# Reading a nanobody interface, mutation by mutation

The starting design was a 117-residue nanobody, seated with its CDR2 against the strands of its target and its CDR3 against the helices. That target was a HicB-like antitoxin domain-containing protein from Bacillota. Nothing was measured in an assay: all structures and effects on binding were computed predictions.

The target sequence: MQKLFYPAIFHKAEEGGFWITFPDIPECMTQGDDMQQSYEMAVEALGLALASREEEKQEIPAPSEPCKFKVSDDEFCVVIEFDMLAYKKRTNSKAVKKTLSIPEWLNEEASALGINFSQVLQEALMQKVGIK

The starting nanobody: QVQLQESGGGLVQAGGSLRLSCKASGILVRDFNMTWYRQAPGKERELVALIFSNGRIYTVDSVKGRFTISRDNVQNTVYLEMNNLKPEDTAVYYCNAQNIGLRLMYWGQGTQVTVSS

With each chain numbered sequentially, not by an antibody scheme, the binder's Phe52 lay against target Trp19, Thr30 and Gln31, and its Arg56 paired with target Glu15. In CDR3, Ile100 rested on target Met41, Glu44 and Ala45, while Arg103 formed a salt bridge to target Glu44. The framework joined in, with Tyr37 and Trp107 against the target loop carrying Glu27.

## Ser53 to Ile

Introduced into this binder, Ser53 to Ile was a neutral change for predicted binding. This CDR2 serine had only grazed target Gln31, and isoleucine found no lasting partner, so its extra hydrophobic surface apparently went unused. The starting design remained the current lead.

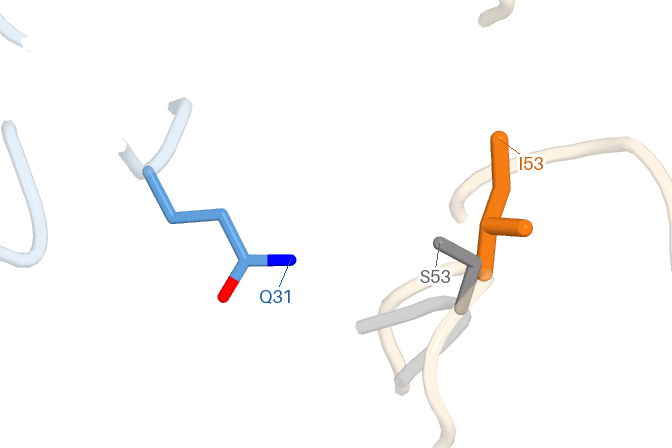
Ser53 to Ile near target Gln31, with the old side chain gray, the new one orange and target residues blue. Here and below, any dashes link polar atoms that lie close in one sampled model; only those that persist from model to model count as bonds in the text.

## Asn33 to Asp and Tyr58 to Lys

The computed binding call for Asn33 to Asp with Tyr58 to Lys was a gain. Position 33, in CDR1, made no steady contact either way. In CDR2, lysine lay against target Trp19 as tyrosine had, bringing a positive charge that may suit nearby target Glu15. Binder Gln98 gained a hydrogen bond to the target's Met29 backbone, while binder Arg103 lost its salt bridge. Neither mutation could be credited alone, and both were carried forward.

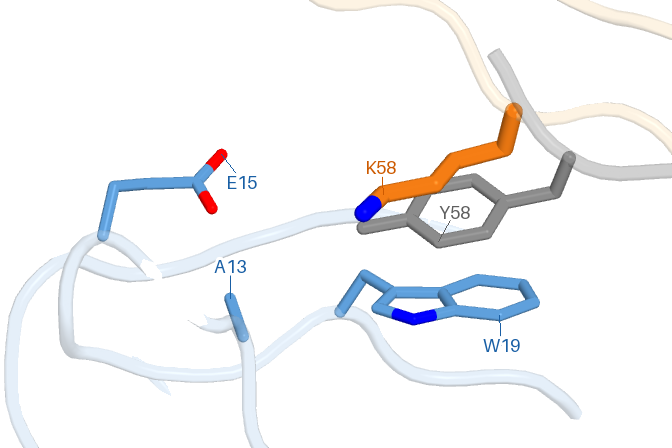
Tyr58 to Lys beside target Ala13, Glu15 and Trp19.

## Gln98 to His and Arg103 to Lys

With Gln98 to His and Arg103 to Lys, the mutant's predicted affinity sank far below that of the current lead. In CDR3, histidine kept the hydrogen bond to target Met29 but gave up glutamine's packing against target Leu48. Lysine touched target Thr91 just as arginine had. Such modest differences hardly explained so large a drop, and the pair was discarded.

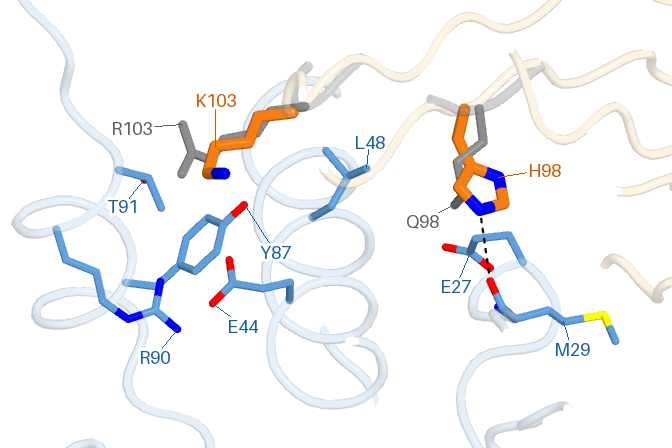
Gln98 to His and Arg103 to Lys, with target Met29, Glu44, Leu48 and Thr91.

## Ile100 to Val

The modelled effect of Ile100 to Val on binding was positive. One carbon smaller, valine kept the contacts with the target helix at Met41, Glu44 and Ala45, but let go of target Thr30. Binder Phe52 regained contact with target Trp19, and binder Gln98 moved its hydrogen bond from the backbone of target Met29 to that of Glu27. Perhaps the smaller side chain let CDR3 settle more comfortably. This mutant became the current lead.

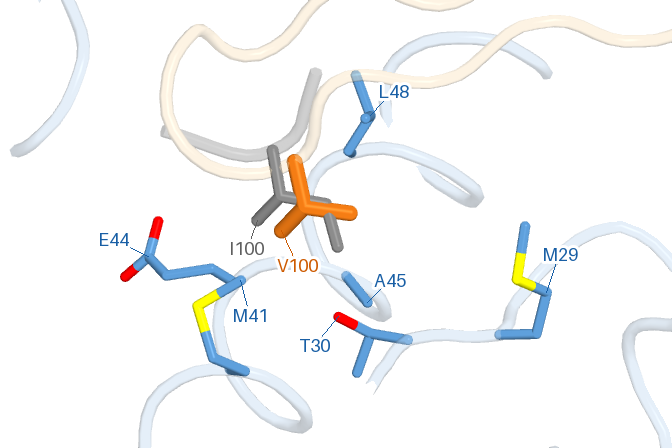
Ile100 to Val among target Thr30, Met41, Glu44 and Ala45.

## Leu28 to Ser

Placed in this binder, Leu28 to Ser made little difference to predicted binding. The CDR1 leucine had leaned on target Ile115, whereas the small, polar serine held no contact. That hydrophobic touch seemed dispensable, and the current lead stood.

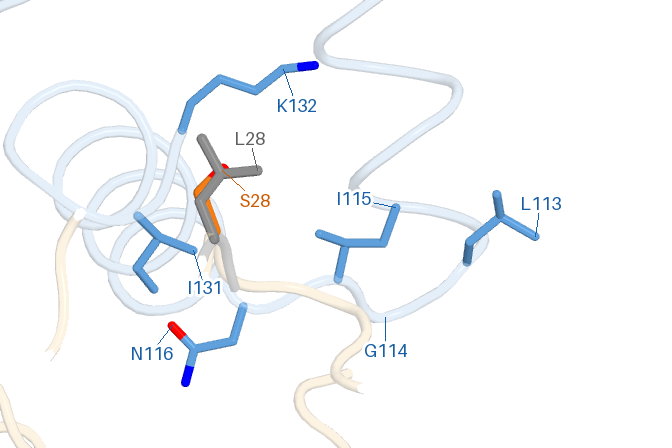
Leu28 to Ser near target Ile115 and its neighbours.

## Arg103 to Lys

For Arg103 to Lys alone, the computed call was a loss. Lysine stayed against target Thr91 and even added a salt bridge to target Glu44, so the contacts did not explain the result. Arginine's broad, flat guanidinium group may fit this surface better than a compact amine. Arginine stayed.

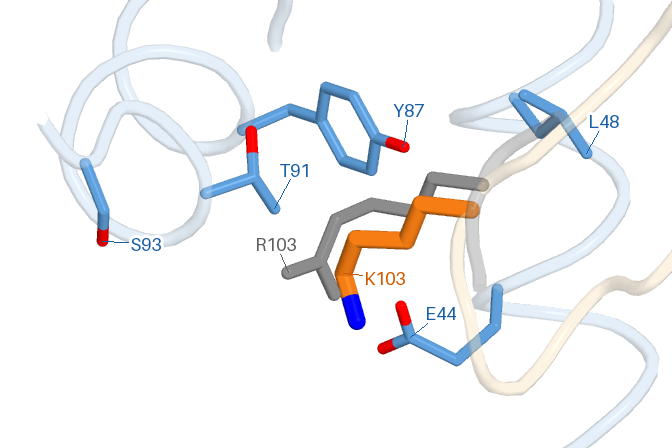
Arg103 to Lys with target Glu44, Tyr87 and Thr91.

## Ile27 to Val

The Ile27 to Val mutant's affinity was expected to stay level with the current lead. In CDR1, a faint contact with target Asn116 disappeared, and binder Leu102 also came off target Glu123. Neither seemed to matter much, and the mutation was not kept.

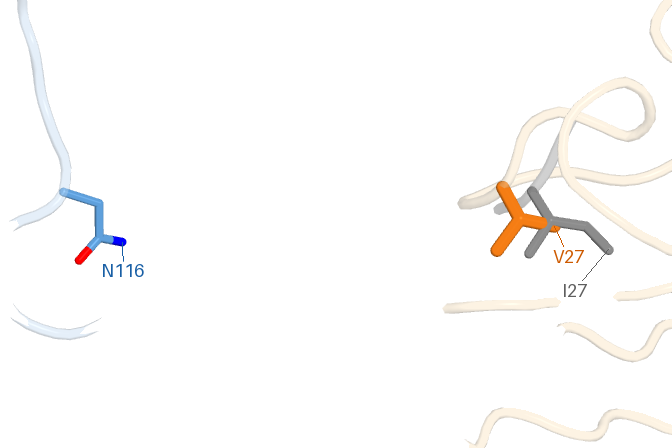
Ile27 to Val near target Asn116.

## Leu50 to Val and Val100 to Leu

The predicted effect of Leu50 to Val with Val100 to Leu was neutral. In CDR2, Val50 still met target Met29, while in CDR3, Leu100 traded target Glu44 for Leu48. Binder Arg56 and Lys58 gained salt bridges to target Asp33 and Glu15, respectively, and framework Leu47 replaced Phe52 against target Trp19. Two hydrogen bonds to the target backbone were lost, possibly offsetting those gains. The current lead was unchanged.

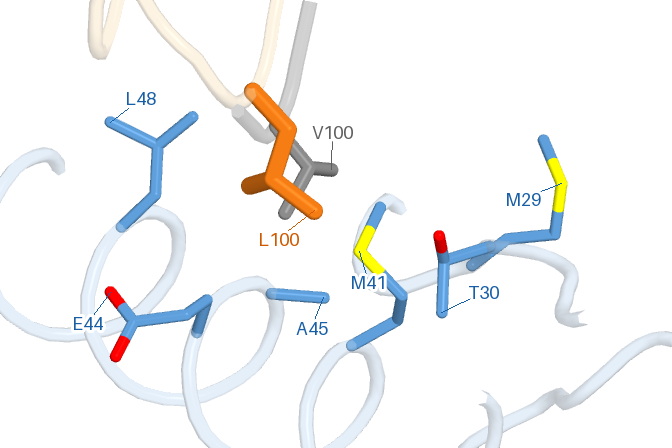
Val100 to Leu among target Met41, Glu44, Ala45 and Leu48.

## Thr35 to Ala and Phe52 to Leu

Introduced together, Thr35 to Ala and Phe52 to Leu were neutral for modelled binding. Alanine lost the CDR1 contact with target Met29, but leucine covered target Met29, Thr30 and Gln31, though no longer Trp19. An aromatic ring therefore seemed optional at binder position 52. In the framework, Tyr37 came away from target Pro26, while the binder's own Glu44 reached target Gln58 and Glu59. Neither mutation was retained.

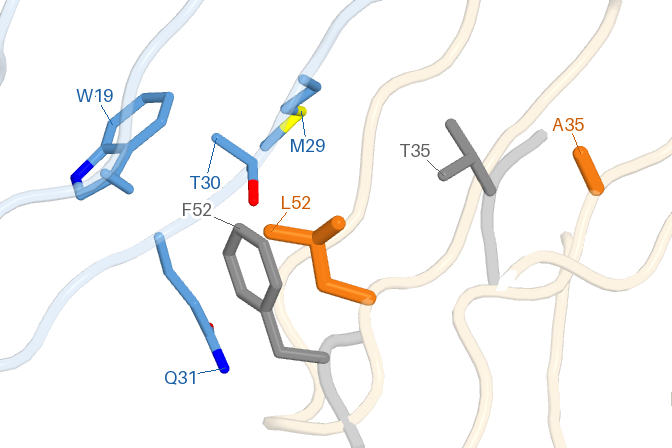
Phe52 to Leu and Thr35 to Ala, with target Trp19, Met29, Thr30 and Gln31.

## Leu28 to Ala and Val100 to Arg

The binding prediction for Leu28 to Ala with Val100 to Arg was a heavy loss. Alanine released target Ile115. Arginine hydrogen-bonded to target Thr30 and the Met29 backbone, but abandoned target Met41 and Glu44. Since serine had been tolerated at binder position 28, the likelier cause was a long, charged side chain in a site suited to compact hydrophobic ones. Both mutations were dropped.

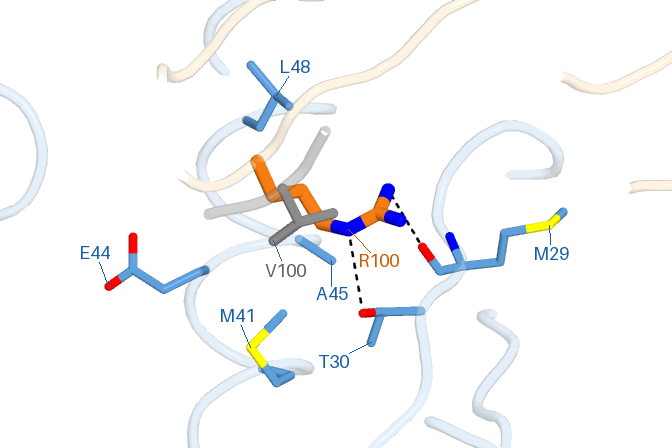
Val100 to Arg among target Met29, Thr30, Met41 and Glu44.

## Leu50 to Pro and Asn54 to Asp

With Leu50 to Pro and Asn54 to Asp, both in CDR2, predicted affinity rose above that of the current lead. Proline preserved the packing against target Met29. Aspartate hydrogen-bonded to target Gln31, which asparagine by then only brushed, despite sitting near the like charge of target Asp33.

Binder Arg56 and Lys58 gained salt bridges to target Asp33 and Glu15, and framework Leu47 met target Trp19. Those same contacts had appeared in the neutral mutant carrying Val50, so they could not be the whole explanation. Both mutations entered the current lead, their separate shares unknown.

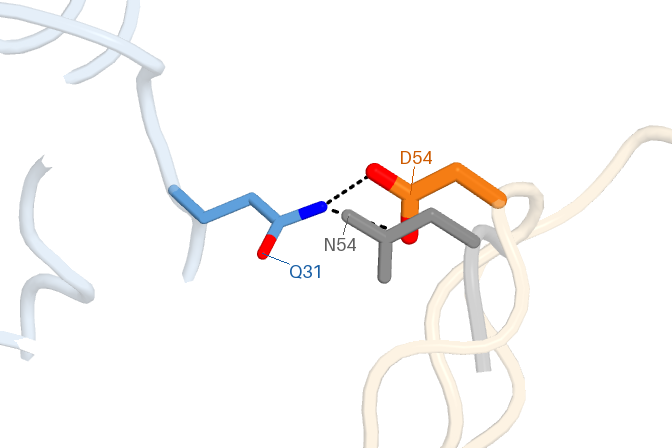
Asn54 to Asp beside target Gln31.

## Thr35 to Asp and Arg103 to Asp

The computed effect of Thr35 to Asp with Arg103 to Asp was strongly negative. The original residues had touched target Met29 and Thr91, but the mutant could not be placed reliably, leaving no new contacts to interpret. Added negative charge plausibly suited this acidic target face poorly. The pair was rejected.

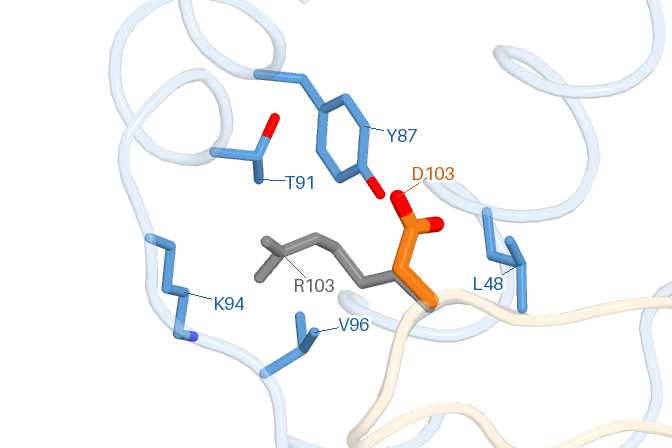
Arg103 to Asp near target Tyr87, Thr91 and Lys94, with the mutant laid onto the current lead's pose.

## Phe52 to Ser and Arg56 to Ser

Brought into this binder, Phe52 to Ser and Arg56 to Ser were a major setback for predicted binding. Phenylalanine's packing across target Met29, Thr30 and Gln31 dwindled to a glancing touch. Arginine's salt bridges to target Glu15 and Asp33 vanished, along with its hydrogen bond to Gln31, and binder Leu47 and Asp54 lost contacts too. The serines were presumably too short to span these strands, and neither was kept.

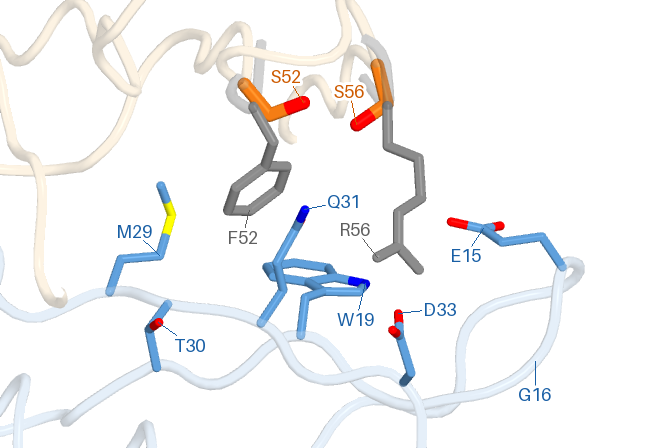
Phe52 to Ser and Arg56 to Ser, with target Glu15, Met29, Gln31 and Asp33.

## Lys58 to Arg

The modelled binding call for Lys58 to Arg was no change. Arginine reproduced both the salt bridge to target Glu15 and the packing against target Trp19, suggesting that either long, positive side chain could serve. Lysine remained.

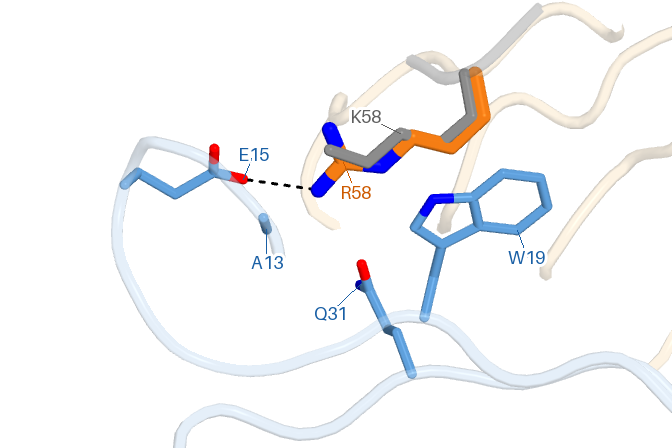
Lys58 to Arg beside target Glu15 and Trp19.

## Phe52 to Pro

The Phe52 to Pro mutant's predicted affinity fell far below that of the current lead. Proline lost target Met29 and Thr30 and scarcely reached Gln31. Binder Arg56 also lost its hydrogen bond to target Gln31, and binder Lys58 its salt bridge. Unlike leucine, proline probably offered too little reach, and it may have distorted CDR2. Phenylalanine stayed.

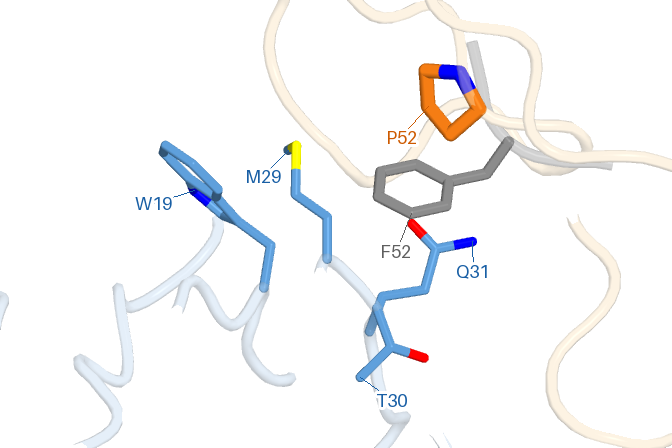
Phe52 to Pro with target Trp19, Met29, Thr30 and Gln31.

## Asp54 to Thr and Leu102 to Ile

The expected effect of Asp54 to Thr with Leu102 to Ile on binding was negative. Threonine kept the hydrogen bond to target Gln31 without the nearby charge repulsion, and in CDR3, isoleucine reached target Met126 and Ile131, where leucine had no steady partner. However, the nanobody shifted, breaking its Arg56 salt bridge to target Asp33 and its Gln98 hydrogen bond to target Met29. Those losses may have outweighed the new packing, and the current lead held.

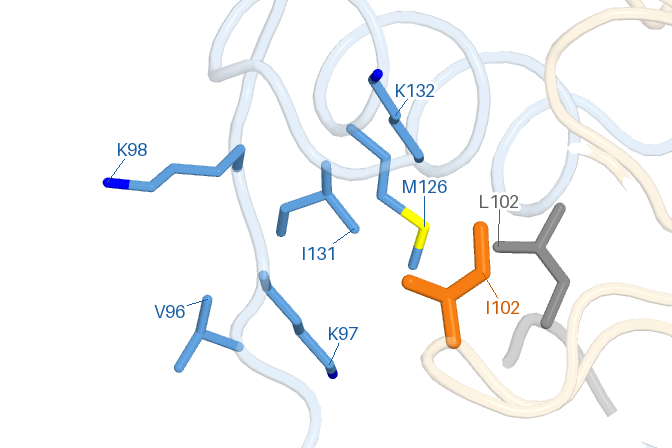
Leu102 to Ile near target Met126 and Ile131.

## What this target wants from a binder

The best design carried Asn33 to Asp, Leu50 to Pro, Asn54 to Asp, Tyr58 to Lys and Ile100 to Val. Its predicted binding was far better than the start's, with a confidently modelled interface.

Its sequence: QVQLQESGGGLVQAGGSLRLSCKASGILVRDFDMTWYRQAPGKERELVAPIFSDGRIKTVDSVKGRFTISRDNVQNTVYLEMNNLKPEDTAVYYCNAQNVGLRLMYWGQGTQVTVSS

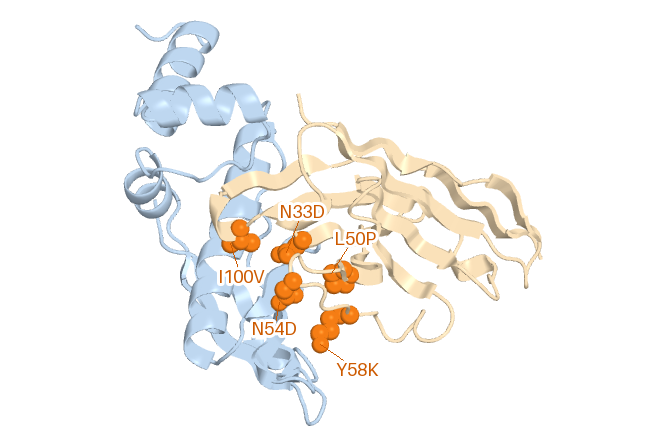
The whole final complex, with the target pale blue, the binder pale orange and the mutated side chains as orange spheres.

In CDR2, the predictions favored a sizeable hydrophobic residue at 52, Phe or Leu, across target Met29 to Gln31. They also favored long, positive side chains at binder 56 and 58 facing the target's acidic Glu15 and Asp33, and the binder pairing of Pro50 with a hydrogen-bonding Asp54. In CDR3, they preferred compact Val100 against the helix, Gln98 at the target backbone and Arg over Lys at 103, with framework Tyr37 and Trp107 covering target Glu27.

Binder positions 27, 28 and 53 appeared forgiving. The predictions argued against proline at 52, shrinking 52 and 56 together, acids at both 35 and 103, and probably a bulky charge at 100.